The starting design is a helical minibinder of 85 residues, modelled against FliS, a flagellar secretion chaperone from Gammaproteobacteria. All structures and binding effects described here are computed, and none has been measured.

Target: MADADVYKALRQYGEVRLRSEVERASPHRLIQMLMEGALDKIRTARLHMQRGNRAEKARHVSWAIAIVEGLQQALDMERGGEIAANLDQLYDYMQRRLVLANMENDPALLDEVEGLLREIKEAWDAVPALLEREAGAAAAAQAGGR

Starting design: MSEERIERFRGLSEEEQIEEVKKILESNDEDPDYELLIFLVILKFGDPEEREAVLFGLAAASGPSNKKDPGYKRLVFFVRKFLLD

Computed backbone of the complex, before any changes:
Amino acid sequence: MADADVYKALRQYGEVRLRSEVERASPHRLIQMLMEGALDKIRTARLHMQRGNRAEKARHVSWAIAIVEGLQQALDMERGGEIAANLDQLYDYMQRRLVLANMENDPALLDEVEGLLREIKEAWDAVPALLEREAGAAAAAQAGGR
Amino acid sequence: MSEERIERFRGLSEEEQIEEVKKILESNDEDPDYELLIFLVILKFGDPEEREAVLFGLAAASGPSNKKDPGYKRLVFFVRKFLLD
């Protein structure tokens, strides 16, 4: 009972923190949050699938599909060139595989999409450090090249 | 690229995926899926230098670069809709 009350308070606190974070978030962080959310929904769907809770499984799969669609719609096809085209195709593929996973009640298809999305997210998470390193290198080159 | 091509490729072992991409690079053939397959291999197995090119592309591709970009409000809307309510 005390543990349930603490859990509810922590969940409510976590919701307030998330709402505040969105208001301050960089574009990069917003994309991270969508990827994290989609992964969470896929993992939760797998748990419901394992437990035979098909209604909640379907709800969470549909939720993941919507988030992946949001990632796809966020793409900048003009600046992103071939990488944006590649991501567009991969996000479309993930959505189709999630639909099939839901129809077939197939956890292997959930695992496939989770793996692919995790690979994309790991690369995305590495972008800020790369951009910071490039900014420092450019500054050093200008200082040295004078 | 068709769903069937991606599914078949992702179903290959790691060694087979790498070998398929090596064949495409060595043949210099016009494979319509070549860029996507190379992207997948670099994303998963690339060394730091290969991954840097992908990371620069991700930075350019993934949406607004700052809060003044036209897409930023749209992205905030998606996050609120799908993650908060």
């Amino acid at each position: 009972m005390a543990d349930a009350d603490v859990y509810k308070a922590l969940r409510q606190y976590g919701e307030v923190r998330l709402r505040s974070e969105v208001e301050r978030a960089s574009p990069h962080r917003l994309i991270q949050m969508l990827m994290e959310g989609a992964l969470d929904k896929i993992r939760t769907a797998r748990l419901h699938m394992q437990r035979g809770n098909r209604a909640e499984k379907a709800r969470h799969v549909s939720w993941a599909i919507a988030i992946v669609e949001g990632l796809q719609q966020a793409l900048d096809m003009e600046r992103g060139g071939e990488i944006a085209a590649n991501l567009d195709q991969l996000y479309d593929y993930m959505q189709r595989r999630l639909v099939l996973a839901n129809m077939e009640n197939d956890p292997a298809l959930l695992d496939e999409v989770e793996g692919l999305l995790r690979e994309i997210k790991e690369a995305w998470d590495a972008v800020p450090a790369l951009l910071e390193r490039e900014a420092g290198a450019a500054a050093a080159a200008q200082a040295g090249g004078r | 690229m068709s769903e069937e091509r991606i599914e078949r490729f992702r179903g290959l072992s790691e060694e087979e995926q790498i070998e398929e991409v090596k064949k495409i690079l060595e043949s210099n053939d016009e494979d319509p899926d070549y860029e996507l397959l190379i992207f997948l291999v670099i994303l998963k197995f690339g060394d730091p230098e290969e991954r840097e090119a992908v990371l620069f592309g991700l930075a350019a591709a993934s949406g607004p670069s700052n809060k003044k970009d036209p897409g930023y409000k749209r992205l905030v809307f998606f996050v609120r809709k799908f993650l908060l309510d």

Binder helix 1 lies against target Tyr93, Arg97 and Leu116, and helix 3 covers target Ile83 to Leu90. Helix 4 follows the target from Ala123 to Glu134, while helix 5 rests on a largely hydrophobic surface around target Leu30, Leu34 and Ile67. Each variant is made from the reference, the best design so far, and compared with it. Mutations are always in the binder.

Problem: Binder Glu35 lies against the like-charged target Glu82, Asn66 grazes target Pro27, and Arg80 forms a salt bridge with target Glu23. What do E35Y, N66L and R80K do together?

Solution: The variant comes out far behind in the prediction. It has no reliable pose, and the loss cannot be assigned to any one mutation.

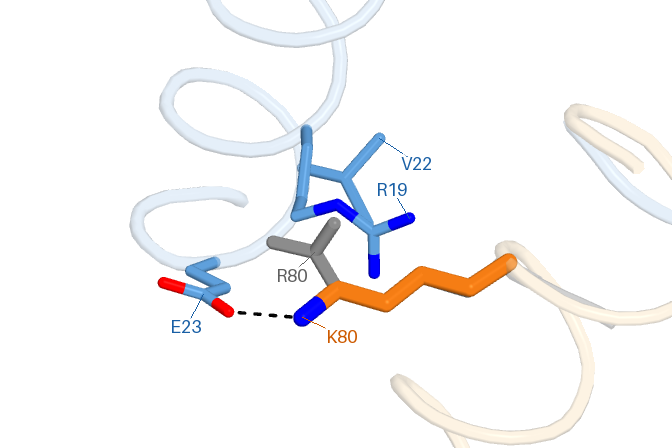
R80K near target Arg19, Val22 and Glu23, with the old side chain gray, the new one orange and the target's residues blue. Here and below, any dashes link polar atoms that lie close in one sampled model; the text counts only contacts that most of the models share.

Problem: Ile24, in binder helix 2, makes no lasting contact with the target. Does I24L matter?

Solution: Predicted binding is reduced. Leucine also stays off the target, but binder Leu43 loses target Glu119 and binder Ala61 loses target Ile83. The different branching may shift the binder's own packing.

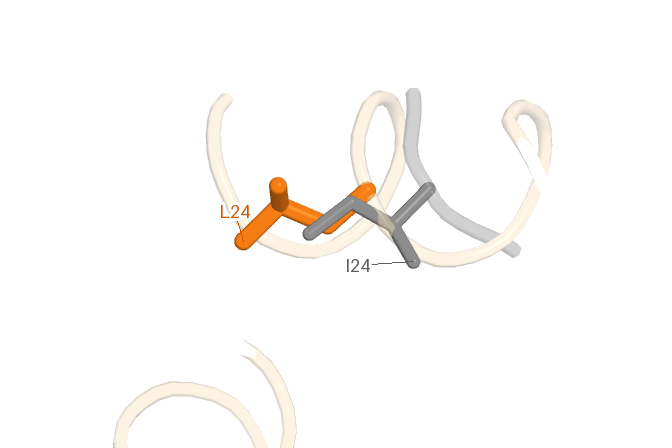
I24L, with no target residue near enough to draw.

Problem: Phe39, in helix 3, packs against target Ile83, Asn86, Leu87 and Leu90. How does F39I fare?

Solution: It ranks lower, with no dependable pose. Isoleucine is hydrophobic too, but its shorter, beta-branched side chain may fit this patch poorly.

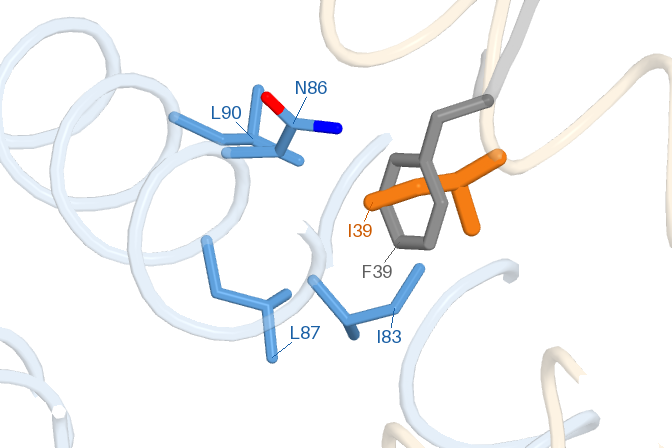
F39I beside target Ile83, Asn86, Leu87 and Leu90.

Problem: Glu35 touches target Glu82, Phe39 covers the patch around target Leu87, and Ser62 rests on target Trp124. What follows from E35G, F39L and S62D?

Solution: The combination is predicted to impair binding severely, and its pose is uncertain. Glycine could loosen helix 3, or aspartate could bury a charge, but neither effect is isolated.

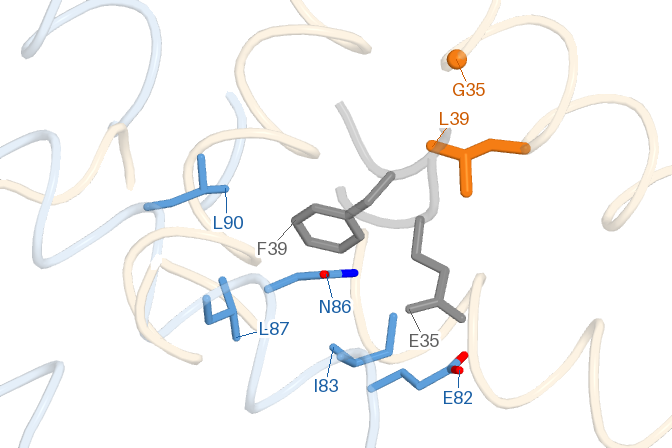
F39L and E35G, laid onto the reference pose, near target Glu82, Ile83, Asn86, Leu87 and Leu90.

Problem: Leu58, in helix 4, sits among target Leu87, Ala123 and Trp124. What is the effect of L58M?

Solution: The variant ranks far lower and finds no convincing pose. This pocket probably depends on leucine's compact, branched shape as well as its hydrophobicity.

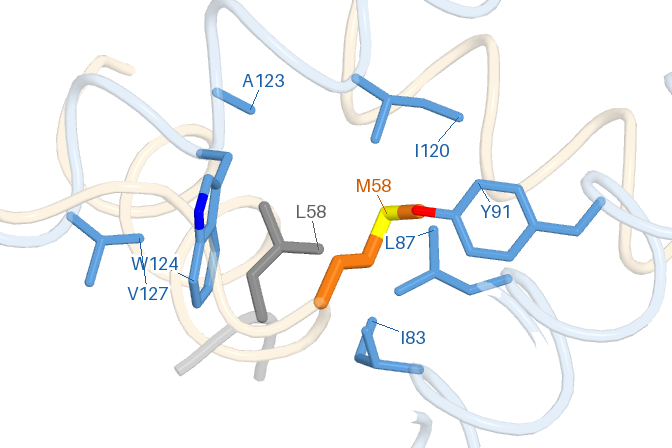
L58M, laid onto the reference pose, among target residues including Leu87, Ala123 and Trp124.

Problem: Ile6, in helix 1, touches target Tyr93. What does I6F change?

Solution: Predicted binding is essentially unchanged, and the reference stays. The ring keeps Tyr93 and adds target Leu90 and Leu116, but binder Leu43 loses target Glu119 and Ile120. The gains and losses may cancel.

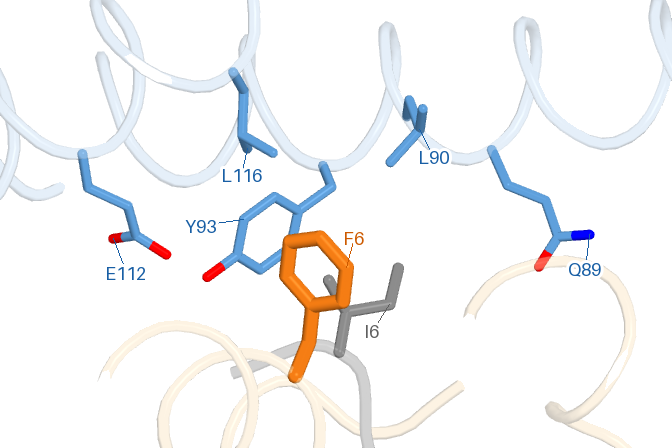
I6F near target Leu90, Tyr93 and Leu116.

Problem: Phe82, in binder helix 5, packs against target Ala66 and Ile67, and its backbone hydrogen-bonds to target Trp63. How does F82N compare?

Solution: It comes out ahead in the prediction and joins the reference. Asparagine keeps only the backbone bond, while binder Phe78 trades target Gln73 for Leu34 and Ile67. Removing one ring may let its neighbor settle onto more hydrophobic surface.

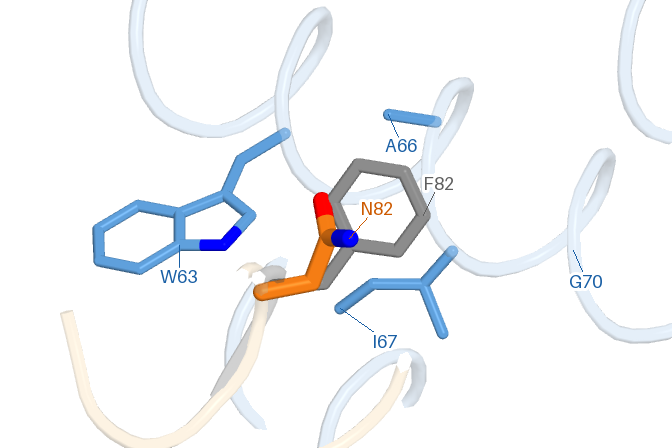
F82N beside target Trp63, Ala66, Ile67 and Gly70.

Problem: Binder Leu83, next along helix 5, contacts target Met33, Leu34 and Ile67. What happens with L83S?

Solution: Predicted binding is sharply reduced. Serine merely brushes target Leu18, and binder Ala61 loses target Gly80 and Ile83. A small polar side chain probably leaves this hydrophobic hollow unfilled.

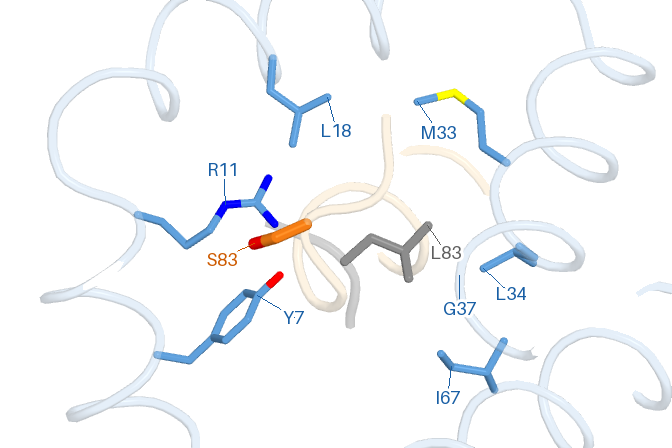
L83S with target residues including Leu18, Met33, Leu34 and Ile67.

Problem: Arg10 touches target Leu116 and pairs with target Glu119, Tyr34 has no regular target partner, and Phe56 lies on target Leu130 and Glu134. How do R10K, Y34F and F56M fare together?

Solution: The variant ranks lower. Lysine keeps Leu116 without the salt bridge, Phe34 stays off the target, and methionine touches target Leu130 and Leu131. These contacts do not single out a cause.

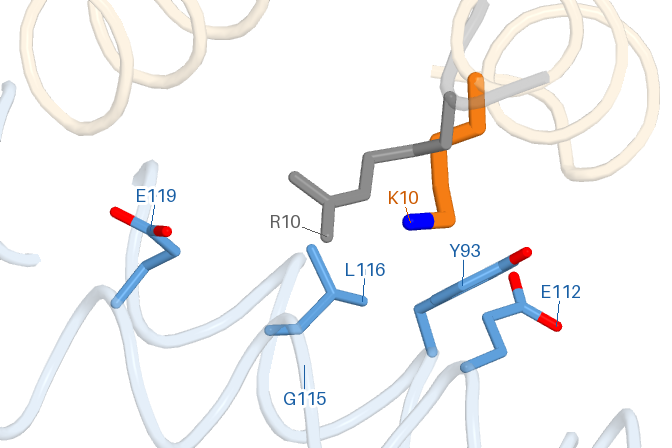
R10K near target Tyr93, Glu112, Leu116 and Glu119.

Problem: Arg10, in helix 1, still has its contact with target Leu116 and its salt bridge to target Glu119. What does R10L do?

Solution: It is predicted to improve binding and is carried forward. Leucine packs against target Tyr93, Glu112 and Leu116, although Glu119 loses its salt bridges to both this position and binder Lys44. Nonpolar packing seems to be worth more here than those charge pairs.

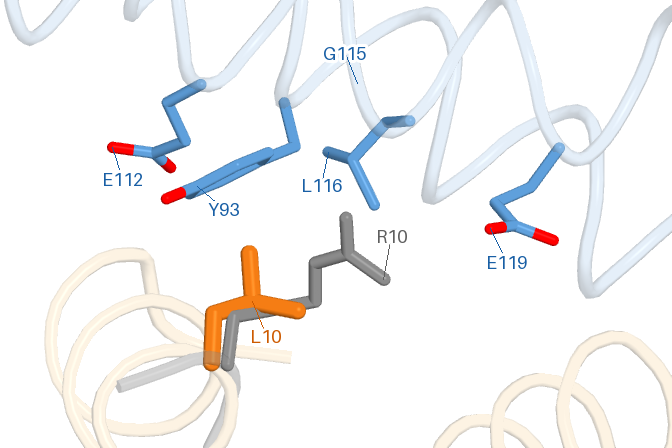
R10L near target Tyr93, Glu112, Leu116 and Glu119.

Problem: Tyr72, in helix 5, hydrogen-bonds to the backbone of target Ala25 and lies on target Pro27 and Leu30. What comes of Y72Q?

Solution: The variant comes out behind in the prediction. Glutamine keeps the hydrogen bond and Pro27 but loses Leu30, and binder Ala61 slips off target Gly80 and Ile83. The ring's packing probably matters alongside the bond.

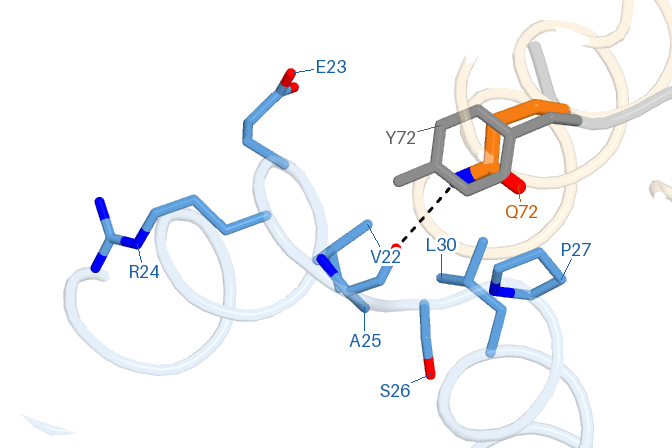
Y72Q beside target Ala25, Pro27 and Leu30.

Problem: Ser62, at the end of helix 4, touches target Trp124. How does S62F rank?

Solution: It ranks lower. The ring reaches target Ile31, Met35, Ala74, Leu75, Leu87 and Tyr91 as well as Trp124, yet binder Ala61 loses target Gly80 and Ile83. The added bulk may displace the helix end, offsetting the new packing.

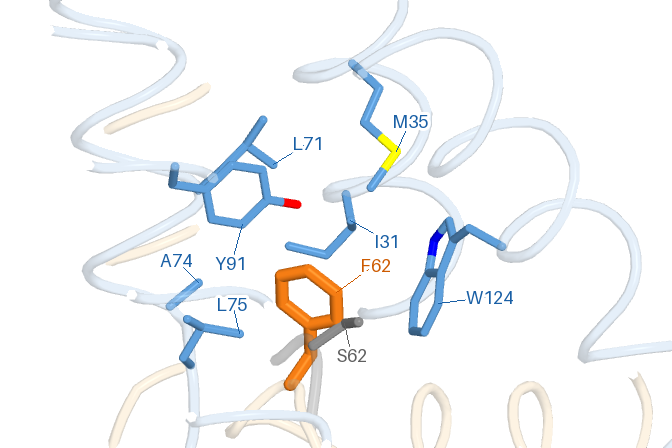
S62F among target Ile31, Met35, Leu75, Tyr91 and Trp124.

Problem: Leu36, in helix 3, lies against target Asn86, Gln89 and Leu90. What is predicted for L36F?

Solution: The mutation is predicted to impair binding. Phenylalanine keeps the same partners, but binder Glu3, Leu10 and Phe39 lose target Arg97, Glu112 and Leu90, respectively. The ring may nudge helices 1 and 3 outward.

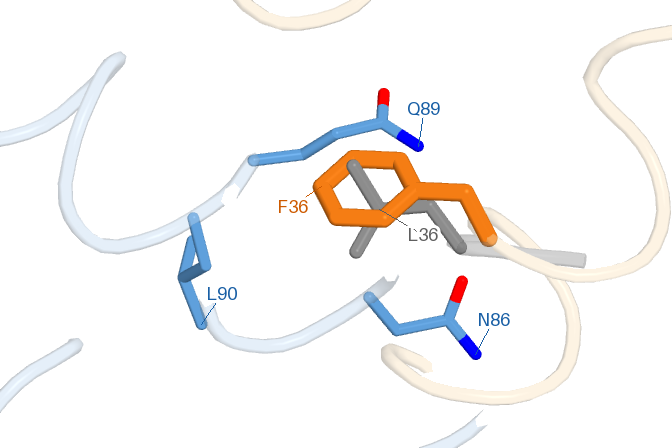
L36F beside target Asn86, Gln89 and Leu90.

Problem: Phe39 still covers target Ile83, Asn86, Leu87 and Leu90. How does F39G compare?

Solution: It falls far behind in the prediction, with no trustworthy pose. Glycine probably both empties the patch and destabilizes the helix.

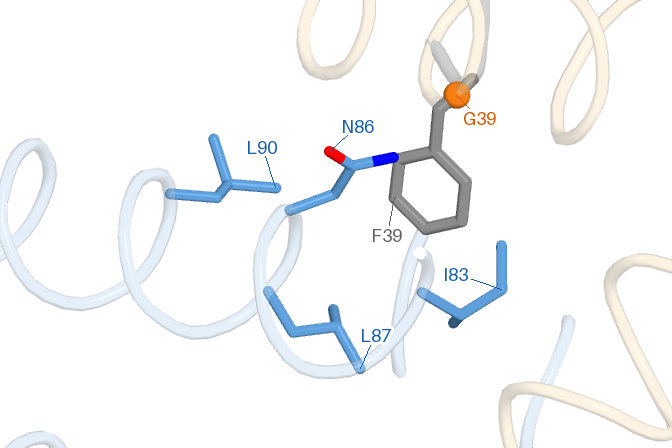
F39G beside target Ile83, Asn86, Leu87 and Leu90.

Problem: Leu55 packs against target Ala123, Ala126, Val127 and Leu130, Asn66 grazes target Pro27, and Leu75 touches target Leu30 and Ile31. What do L55Q, N66H and L75S do?

Solution: Predicted binding is greatly reduced, and the pose is unresolved. Putting polar side chains on these hydrophobic surfaces is a plausible cause, though the mutations are not separated.

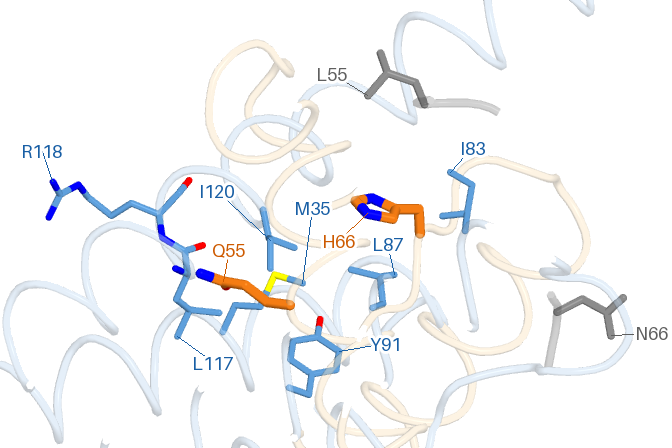
L55Q and N66H, laid onto the reference pose, with target residues including Met35, Leu87, Tyr91 and Ile120.

Problem: Phe39 covers the patch around target Leu87, Glu52 touches target Leu130 and pairs with Arg133, and Leu84 meets target Leu18 and Arg19. What results from F39M, E52D and L84I?

Solution: The variant ranks higher, and all three mutations enter the reference. Methionine keeps only target Ile83 and Asn86, aspartate preserves its partners, and isoleucine adds target Val22. Binder Glu35 and Leu36 gain backbone hydrogen bonds to Asn86, while binder Leu40 loses target Leu90. Flexible methionine might let helix 3 reseat, but no single mutation can be credited.

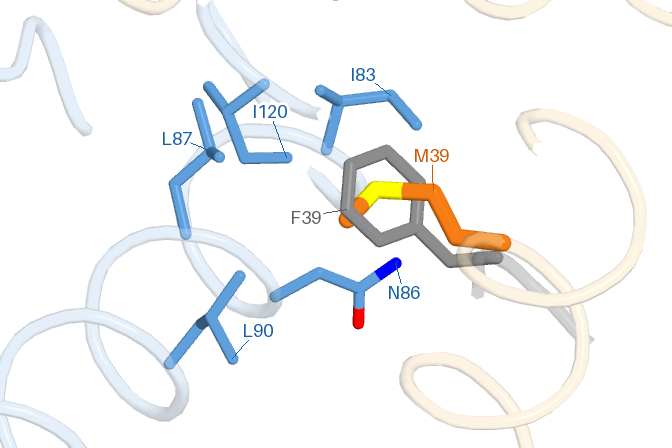
F39M near target Ile83, Asn86, Leu87, Leu90 and Ile120.

Problem: Gly71, in helix 5, has no persistent target contact. Does G71N make a difference?

Solution: Predicted binding is about the same, so the reference stays. Asparagine likewise finds no steady partner, which probably explains the tolerance.

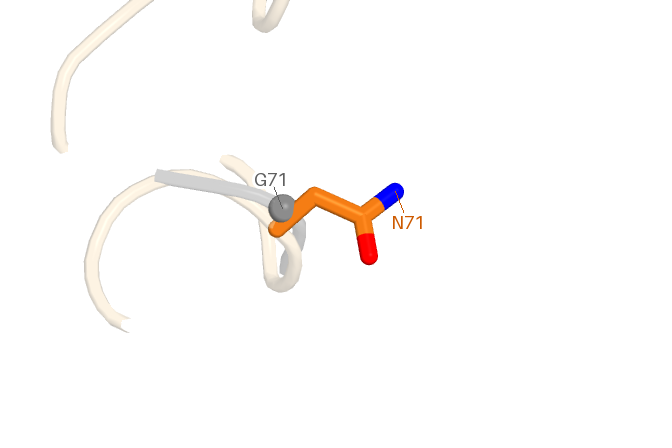
G71N, with no target residue near enough to draw.

The best design overall carries R10L, F39M, E52D, F82N and L84I. It ranks far higher than the start, with a confidently predicted interface.

Final design: MSEERIERFLGLSEEEQIEEVKKILESNDEDPDYELLIMLVILKFGDPEERDAVLFGLAAASGPSNKKDPGYKRLVFFVRKNLID

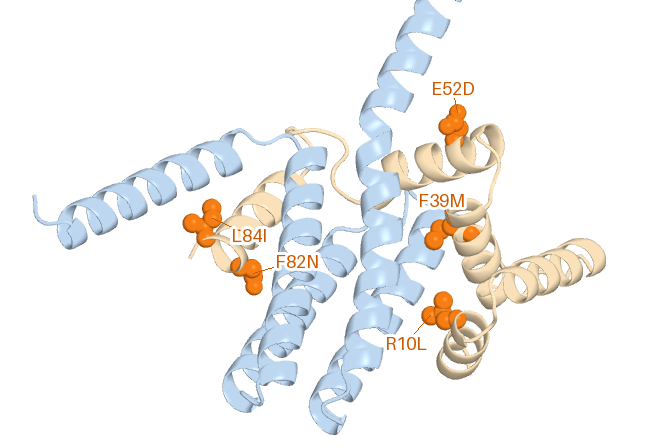
The final complex, with the target pale blue, the binder pale orange and the side chains that differ from the start as orange spheres.

The predictions favor well-fitted hydrophobic side chains along this target. Binder Leu58 suits the pocket at target Leu87 and Trp124, binder Leu83 the hollow at target Met33, Leu34 and Ile67, and binder Leu10 the surface at target Tyr93 and Leu116. Tyrosine is preferred to glutamine at binder position 72, and leucine to phenylalanine at 36. Position 39 accepts phenylalanine or, with accompanying mutations, methionine. Binder Leu55 and Leu75 also cover hydrophobic surface, although neither is tested alone.

Asparagine is favored at binder position 82, apparently leaving room for binder Phe78, and small serine fits at 62. Salt bridges to target Arg19, Glu23, Arg97 and Arg133 appear in the final model, while those to Glu119 seem dispensable. The predictions argue against isoleucine or glycine at binder position 39, methionine at 58, serine at 83 and a bulky ring at 62. Extra contacts count for little when they displace the packing around them.